# Designing a minibinder for an RloB domain-containing protein

Our target is an RloB domain-containing protein from Spirochaetia, or possibly one domain of it.

Target sequence: MRMDSMGKGRHSSPARKMKPMILVFCEGDTEDVYVNLLKTRYRIPMKIVSKITGQRISPALIMRHIKNERLNGNDTIHTFLLYDLDVDGISEKIQRCQGIMICCNPCTEQWFLLHEKEQYAFLTTEACIQTLKKEPGWEDYKKGSLSETQKQRLWEHREQACARAKTLTDFENPSAPLYHLIGLRSMQATEV

The starting minibinder, 83 residues long: MSRRKSLEDLYELQYRIALATARALGLPEDPEEVEVVPGDEDDLFVEFRFGDVDINVFAENSENPAEPPRVEVIVIVRPTEEQ

The target's site comprises a loop at Arg56 to Ser58, a helical stretch from Pro59 to Leu71, and another around Lys93 and Arg96. The binder faces it with four strands and their loops. Nothing here is measured: structures and binding effects alike are computational predictions.

## Val77 to Ala

The binder's Val77, on strand 4, has no stable contact with the target. Any binding penalty from Val77 to Ala?

None; the prediction is a large bonus. Ala77 has no lasting partner either, but binder Asn56 and Ile74 now rest against target Lys67, and binder Glu72 hydrogen-bonds to target Asn68. Perhaps the smaller side chain lets the sheet settle differently. This mutant becomes the current lead.

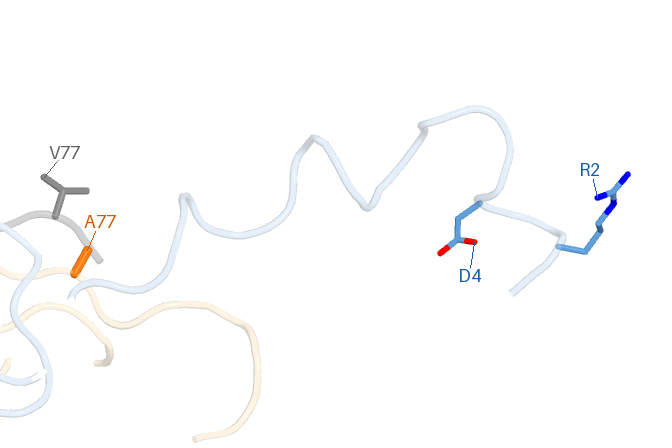
Val77 to Ala, with the old side chain gray, the new one orange, and target Arg2 and Asp4 blue. Dashes in these pictures mark polar contacts in a single prediction; the text goes by what most predictions agree on, which may be fewer bonds.

## Ile76 to Arg

Next door, binder Ile76 leans on target Lys67. Does Ile76 to Arg reduce binding?

Yes, it reduces predicted binding. Arg76 lies against target Leu71 instead, while binder Asn56 and Glu72 lose packing and binder Glu63 loses its salt bridge to target Arg56. In this setting, those losses may outweigh the new contact. We keep the current lead.

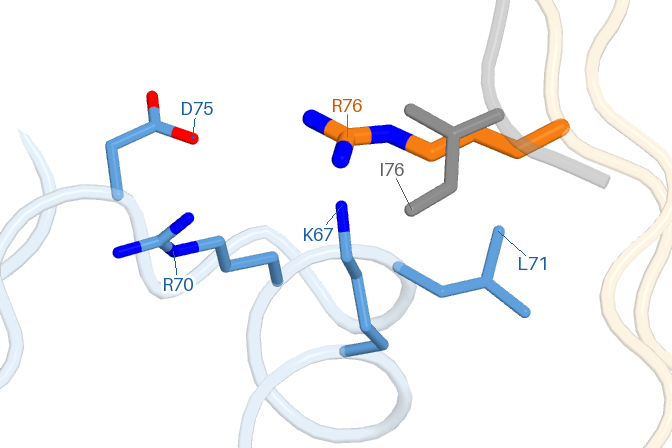
Ile76 to Arg, with target Lys67, Arg70, Leu71 and Asp75.

## Glu67 to Ala and Ile74 to Arg

The binder's loop residue Glu67 has no regular target partner, whereas its Ile74, on strand 4, touches target Lys67, Asn68 and Leu71. If we change Glu67 to Ala and Ile74 to Arg, does binding suffer?

Yes, modelled binding suffers badly. Ala67 stays unengaged, Arg74 only grazes Asn68 and Leu71, and binder Asn56 leaves target Lys67. Lost packing is a plausible cause, though this mutant alone cannot apportion blame. We drop it.

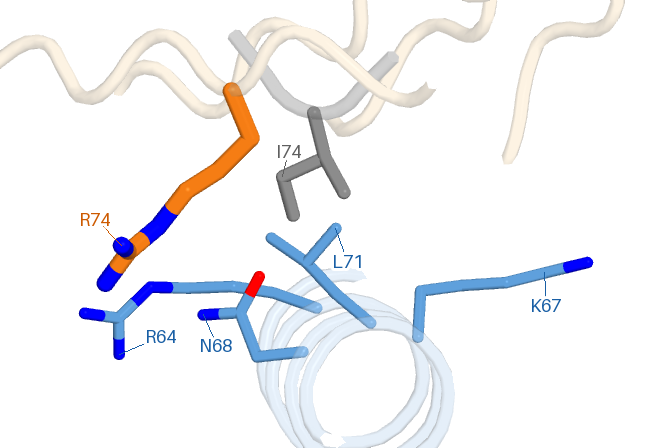
Ile74 to Arg, with target Arg64, Lys67, Asn68 and Leu71.

## Ile74 to Arg alone

Start again from binder Ile74, nestled against target Lys67, Asn68 and Leu71. Can you tell me whether Ile74 to Arg by itself improves or spoils binding?

It is predicted to spoil it, though less than the pair does. Arg74 retains only Leu71, and binder Asn56 again leaves target Lys67. Arginine apparently cannot replace the packing that isoleucine supplies here. The current lead stands.

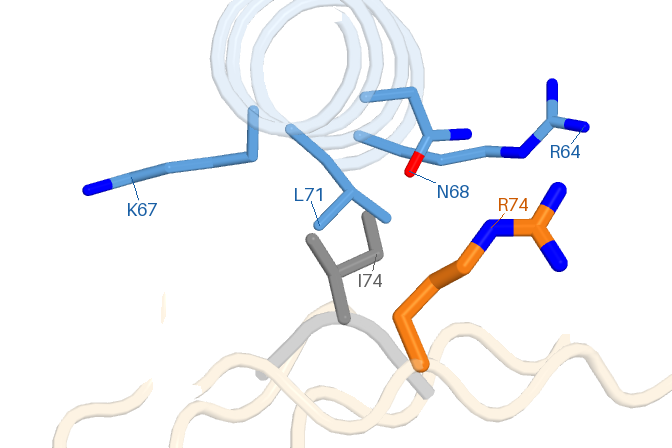
Ile74 to Arg alone, beside target Arg64, Lys67, Asn68 and Leu71.

## Val36 to Thr

On strand 1, binder Val36 makes no persistent target contact. Any penalty from Val36 to Thr?

Yes, a computed penalty, so valine stays. Thr36 finds no partner, and binder Asn56 loses its contact with target Lys67. A polar hydroxyl might disturb the binder's own packing, but the contacts offer no direct explanation.

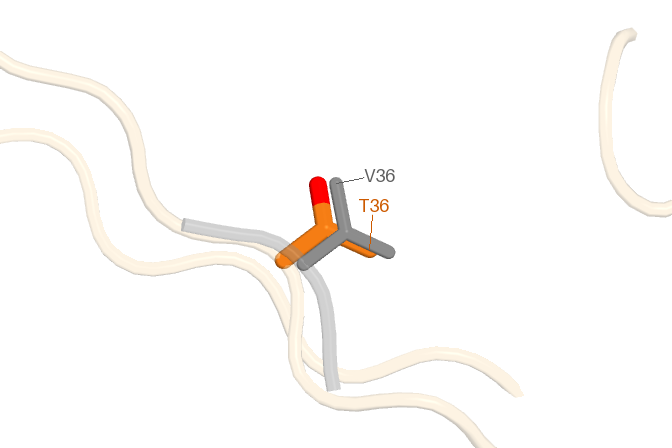
Val36 to Thr, with no target residue near enough to draw.

## Leu10 to Phe and Ile76 to Arg

Binder Leu10, in helix 1, has no stable target contact; binder Ile76 still touches target Lys67. Do Leu10 to Phe and Ile76 to Arg together reduce binding?

No, they increase predicted binding, and both join the current lead. Arg76 meets target Leu71. Target Lys67 loses binder Asn56 but gains a salt bridge from binder Glu35 and packing from Glu47; binder Glu63 loses its salt bridge. Since Arg76 alone fares worse, Phe10 seems to tip the balance, presumably indirectly, as it does not engage the target.

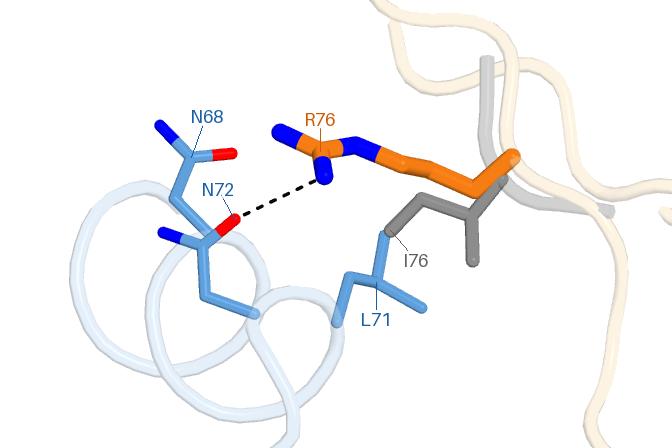
Ile76 to Arg, with the old binder superimposed on the new pose, near target Asn68, Leu71 and Asn72.

## Ile74 to Arg alongside Phe10 and Arg76

Binder Ile74 now only brushes target Asn68. If we change Ile74 to Arg here, does binding suffer?

No, modelled binding actually improves. Arg74 rests on target Leu71, despite the like charge of target Arg64 nearby. Binder Asp40 gains a salt bridge to target Lys93, and binder Glu72 a hydrogen bond to Asn68. Isoleucine probably has little packing left to lose, so the same mutation gives a different answer. We carry Arg74 forward.

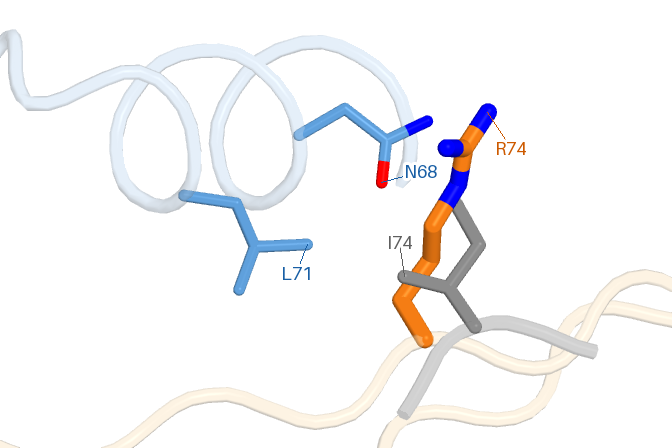
Ile74 to Arg, with target Asn68 and Leu71.

## Glu33 to Val, Asp40 to Tyr and Glu67 to Ala

The binder's loop residue Asp40 pairs with target Lys93; its Glu33, on strand 1, and Glu67 lack lasting target contacts. Would you say that Glu33 to Val, Asp40 to Tyr and Glu67 to Ala together improve or spoil binding?

They are predicted to improve it, and all three enter the current lead. Tyr40 lies against target Ser58, Pro59, Lys93 and Arg96 and hydrogen-bonds to the Lys93 backbone. Binder Val37 and Asp43 also reach target Ala60, while Val33 and Ala67 stay unengaged. The broad ring may offer more than the salt bridge, but no mutant isolates its contribution.

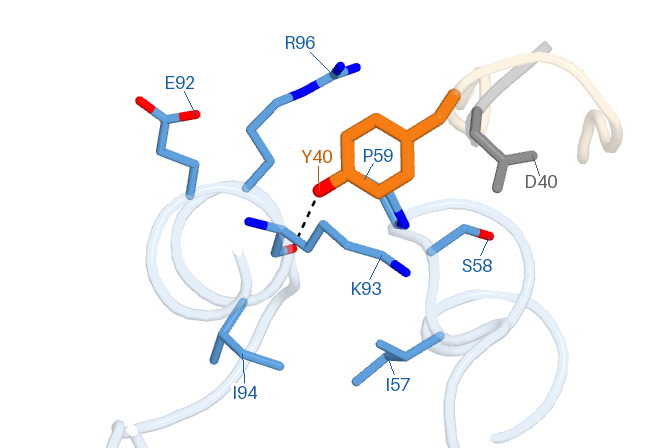
Asp40 to Tyr, among target residues including Ser58, Pro59, Lys93 and Arg96.

## Glu72 to Arg

On strand 4, binder Glu72 forms a salt bridge with target Arg64 and a hydrogen bond with Asn68. Any penalty from Glu72 to Arg?

Yes, a heavy predicted penalty, with no reliable bound arrangement. Reversing the charge likely turns attraction to Arg64 into repulsion. Glutamate stays.

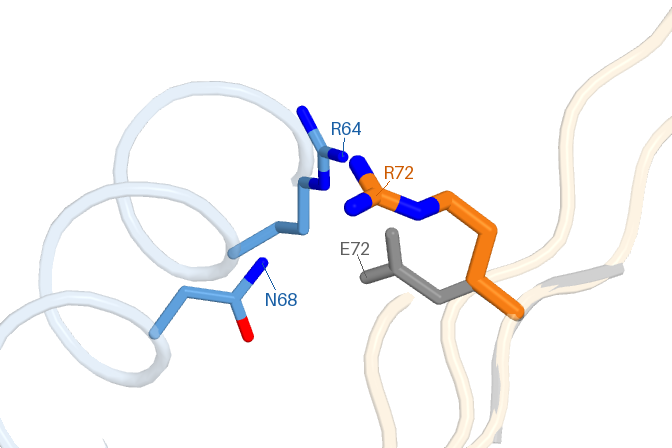
Glu72 to Arg, overlaid on the earlier pose, with target Arg64 and Asn68.

## Glu63 to Trp

Binder Glu63 sits in a loop against target Arg56. Does Glu63 to Trp reduce binding?

Yes, computed binding falls sharply, and the mutant cannot be placed with confidence. A bulky, neutral ring may suit this spot beside arginine less than a flexible acid does. We retain Glu63.

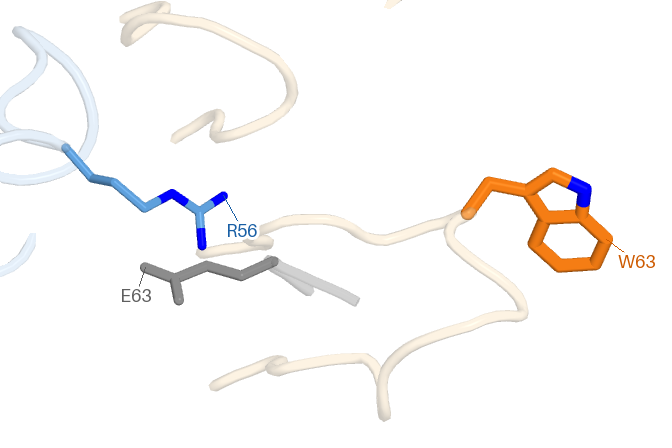
Glu63 to Trp, overlaid on the earlier pose, with target Arg56.

## Glu47 to Lys

From strand 2, binder Glu47 makes a salt bridge to target Lys67. If we change Glu47 to Lys, does binding suffer?

Yes, predicted binding suffers greatly, and no trustworthy complex emerges. Lysine facing lysine presumably repels. The current lead is unchanged.

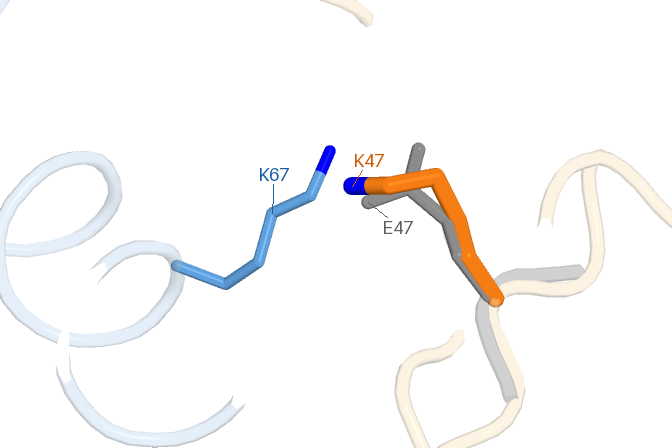
Glu47 to Lys, overlaid on the earlier pose, with target Lys67.

## Pro38 to Trp, Gly39 to Val and Tyr40 to Ile

Binder Pro38, ending strand 1, skims target Pro59 and Ala60; binder Gly39 skims those plus Ser58 and Arg96. Binder Tyr40 spans Ser58, Pro59, Lys93 and Arg96. Do you expect Pro38 to Trp, Gly39 to Val and Tyr40 to Ile to improve or spoil binding?

They severely spoil modelled binding, leaving the binder's placement uncertain. The turn may need proline and glycine for its shape, or tyrosine for its contacts; we cannot separate these. None is kept.

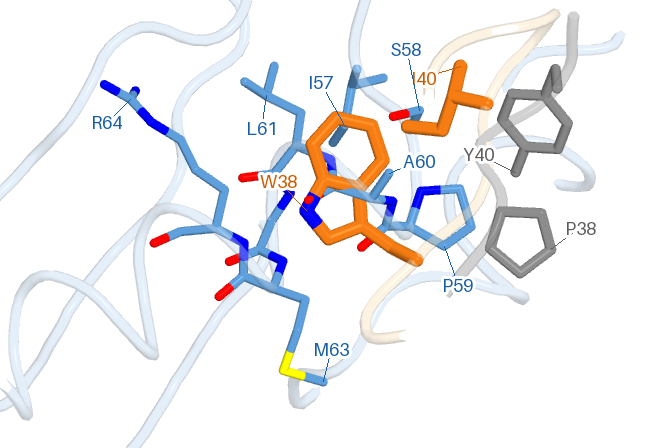
Tyr40 to Ile and Pro38 to Trp, overlaid on the earlier pose, with target Ile57 through Arg64.

## Pro38 to Ile and Phe58 to Met

Binder Phe58, on strand 3, covers target Ala60, Leu61 and Arg64, while binder Pro38 lightly touches Pro59 and Ala60. Any penalty from Pro38 to Ile with Phe58 to Met?

Yes, a large computed one, without a dependable structure to inspect. Losing the flat ring or the rigid proline could be responsible. We discard both mutations.

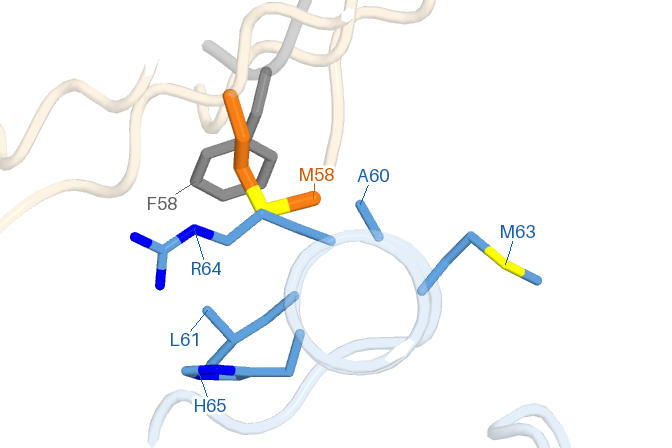
Phe58 to Met, overlaid on the earlier pose, with target Ala60, Leu61, Met63, Arg64 and His65.

## Asp43 to His

On strand 2, binder Asp43 hydrogen-bonds to target Ser58 and touches Ala60. Does Asp43 to His reduce binding?

Yes, predicted binding drops steeply, and no convincing fit appears. Histidine may be too large to reproduce the short carboxylate's hydrogen bond. Aspartate remains.

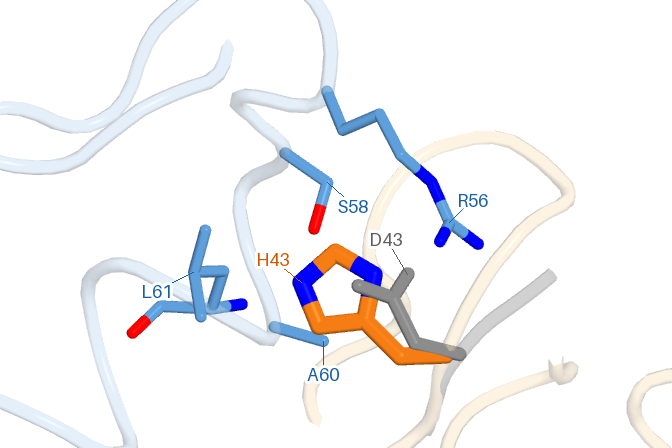
Asp43 to His, overlaid on the earlier pose, with target Arg56, Ser58, Ala60 and Leu61.

## Glu47 to Pro and Phe58 to Leu

Recall that binder Glu47 pairs with target Lys67, and binder Phe58 covers target Ala60, Leu61 and Arg64. If we change Glu47 to Pro and Phe58 to Leu, does binding suffer?

Yes, modelled binding suffers severely, and the complex is unresolved. Proline removes a charge and tends to disrupt strands, while leucine offers less surface; either could matter. We keep neither.

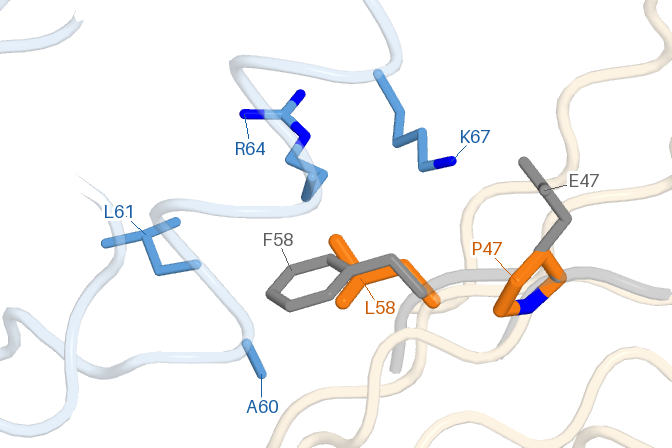
Phe58 to Leu and Glu47 to Pro, overlaid on the earlier pose, with target Ala60, Leu61, Arg64 and Lys67.

## Phe45 to Met

Binder Phe45, on strand 2, presses against target Ala60, Met63, Arg64 and Lys67. Can you tell me whether Phe45 to Met improves or spoils binding?

It is predicted to spoil it badly. Met45 touches the same four residues, and binder Gly39, Glu47 and Glu60 even gain contacts, although Asp43 loses packing and Glu72 its hydrogen bond. Contacts alone hardly explain so large a drop; a rigid ring may fill this space better than a flexible chain. Phenylalanine stays.

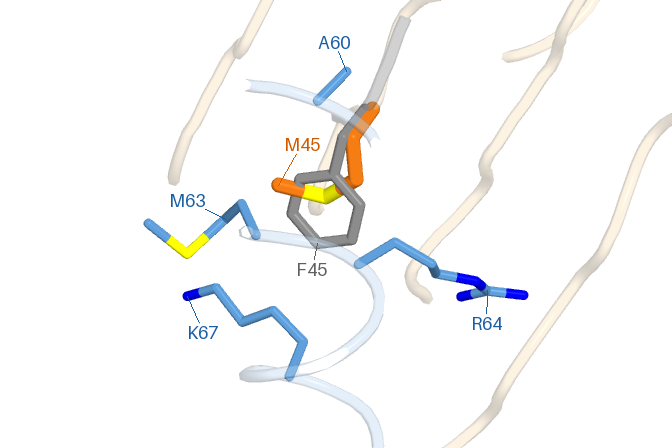
Phe45 to Met, with target Ala60, Met63, Arg64 and Lys67.

## What does this target want?

The best design combines Leu10 to Phe, Glu33 to Val, Asp40 to Tyr, Glu67 to Ala, Ile74 to Arg, Ile76 to Arg and Val77 to Ala. Its predicted binding is far better than the starting design's, and its interface is confidently modelled.

Final sequence: MSRRKSLEDFYELQYRIALATARALGLPEDPEVVEVVPGYEDDLFVEFRFGDVDINVFAENSENPAAPPRVEVRVRARPTEEQ

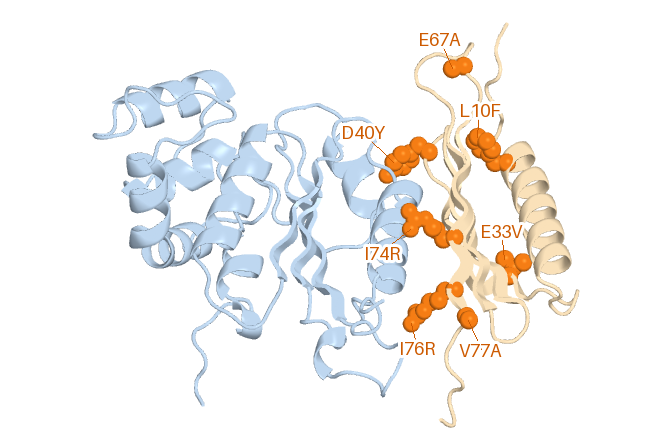
The final complex, with the target pale blue, the binder pale orange, and side chains that differ from the start as orange spheres.

The predictions favor an aromatic center, with binder Phe45 and probably Phe58 covering the target helix around Ala60 and Arg64, flanked by binder Val37 and Tyr40. Around it they favor acids: binder Glu35 and Glu47 for target Lys67, Glu72 for target Arg64 and Asn68, Asp43 for target Ser58, and Glu63 beside target Arg56. Binder Arg74 and Arg76 can lie along target Leu71, but are favored only in designs that also carry Phe10. Alanine at binder position 77 helps without a direct contact.

The predictions argue against making those acids positive or bulky, trading the central rings for nonaromatic side chains, or rebuilding the binder's turn from Pro38 to Tyr40 all at once.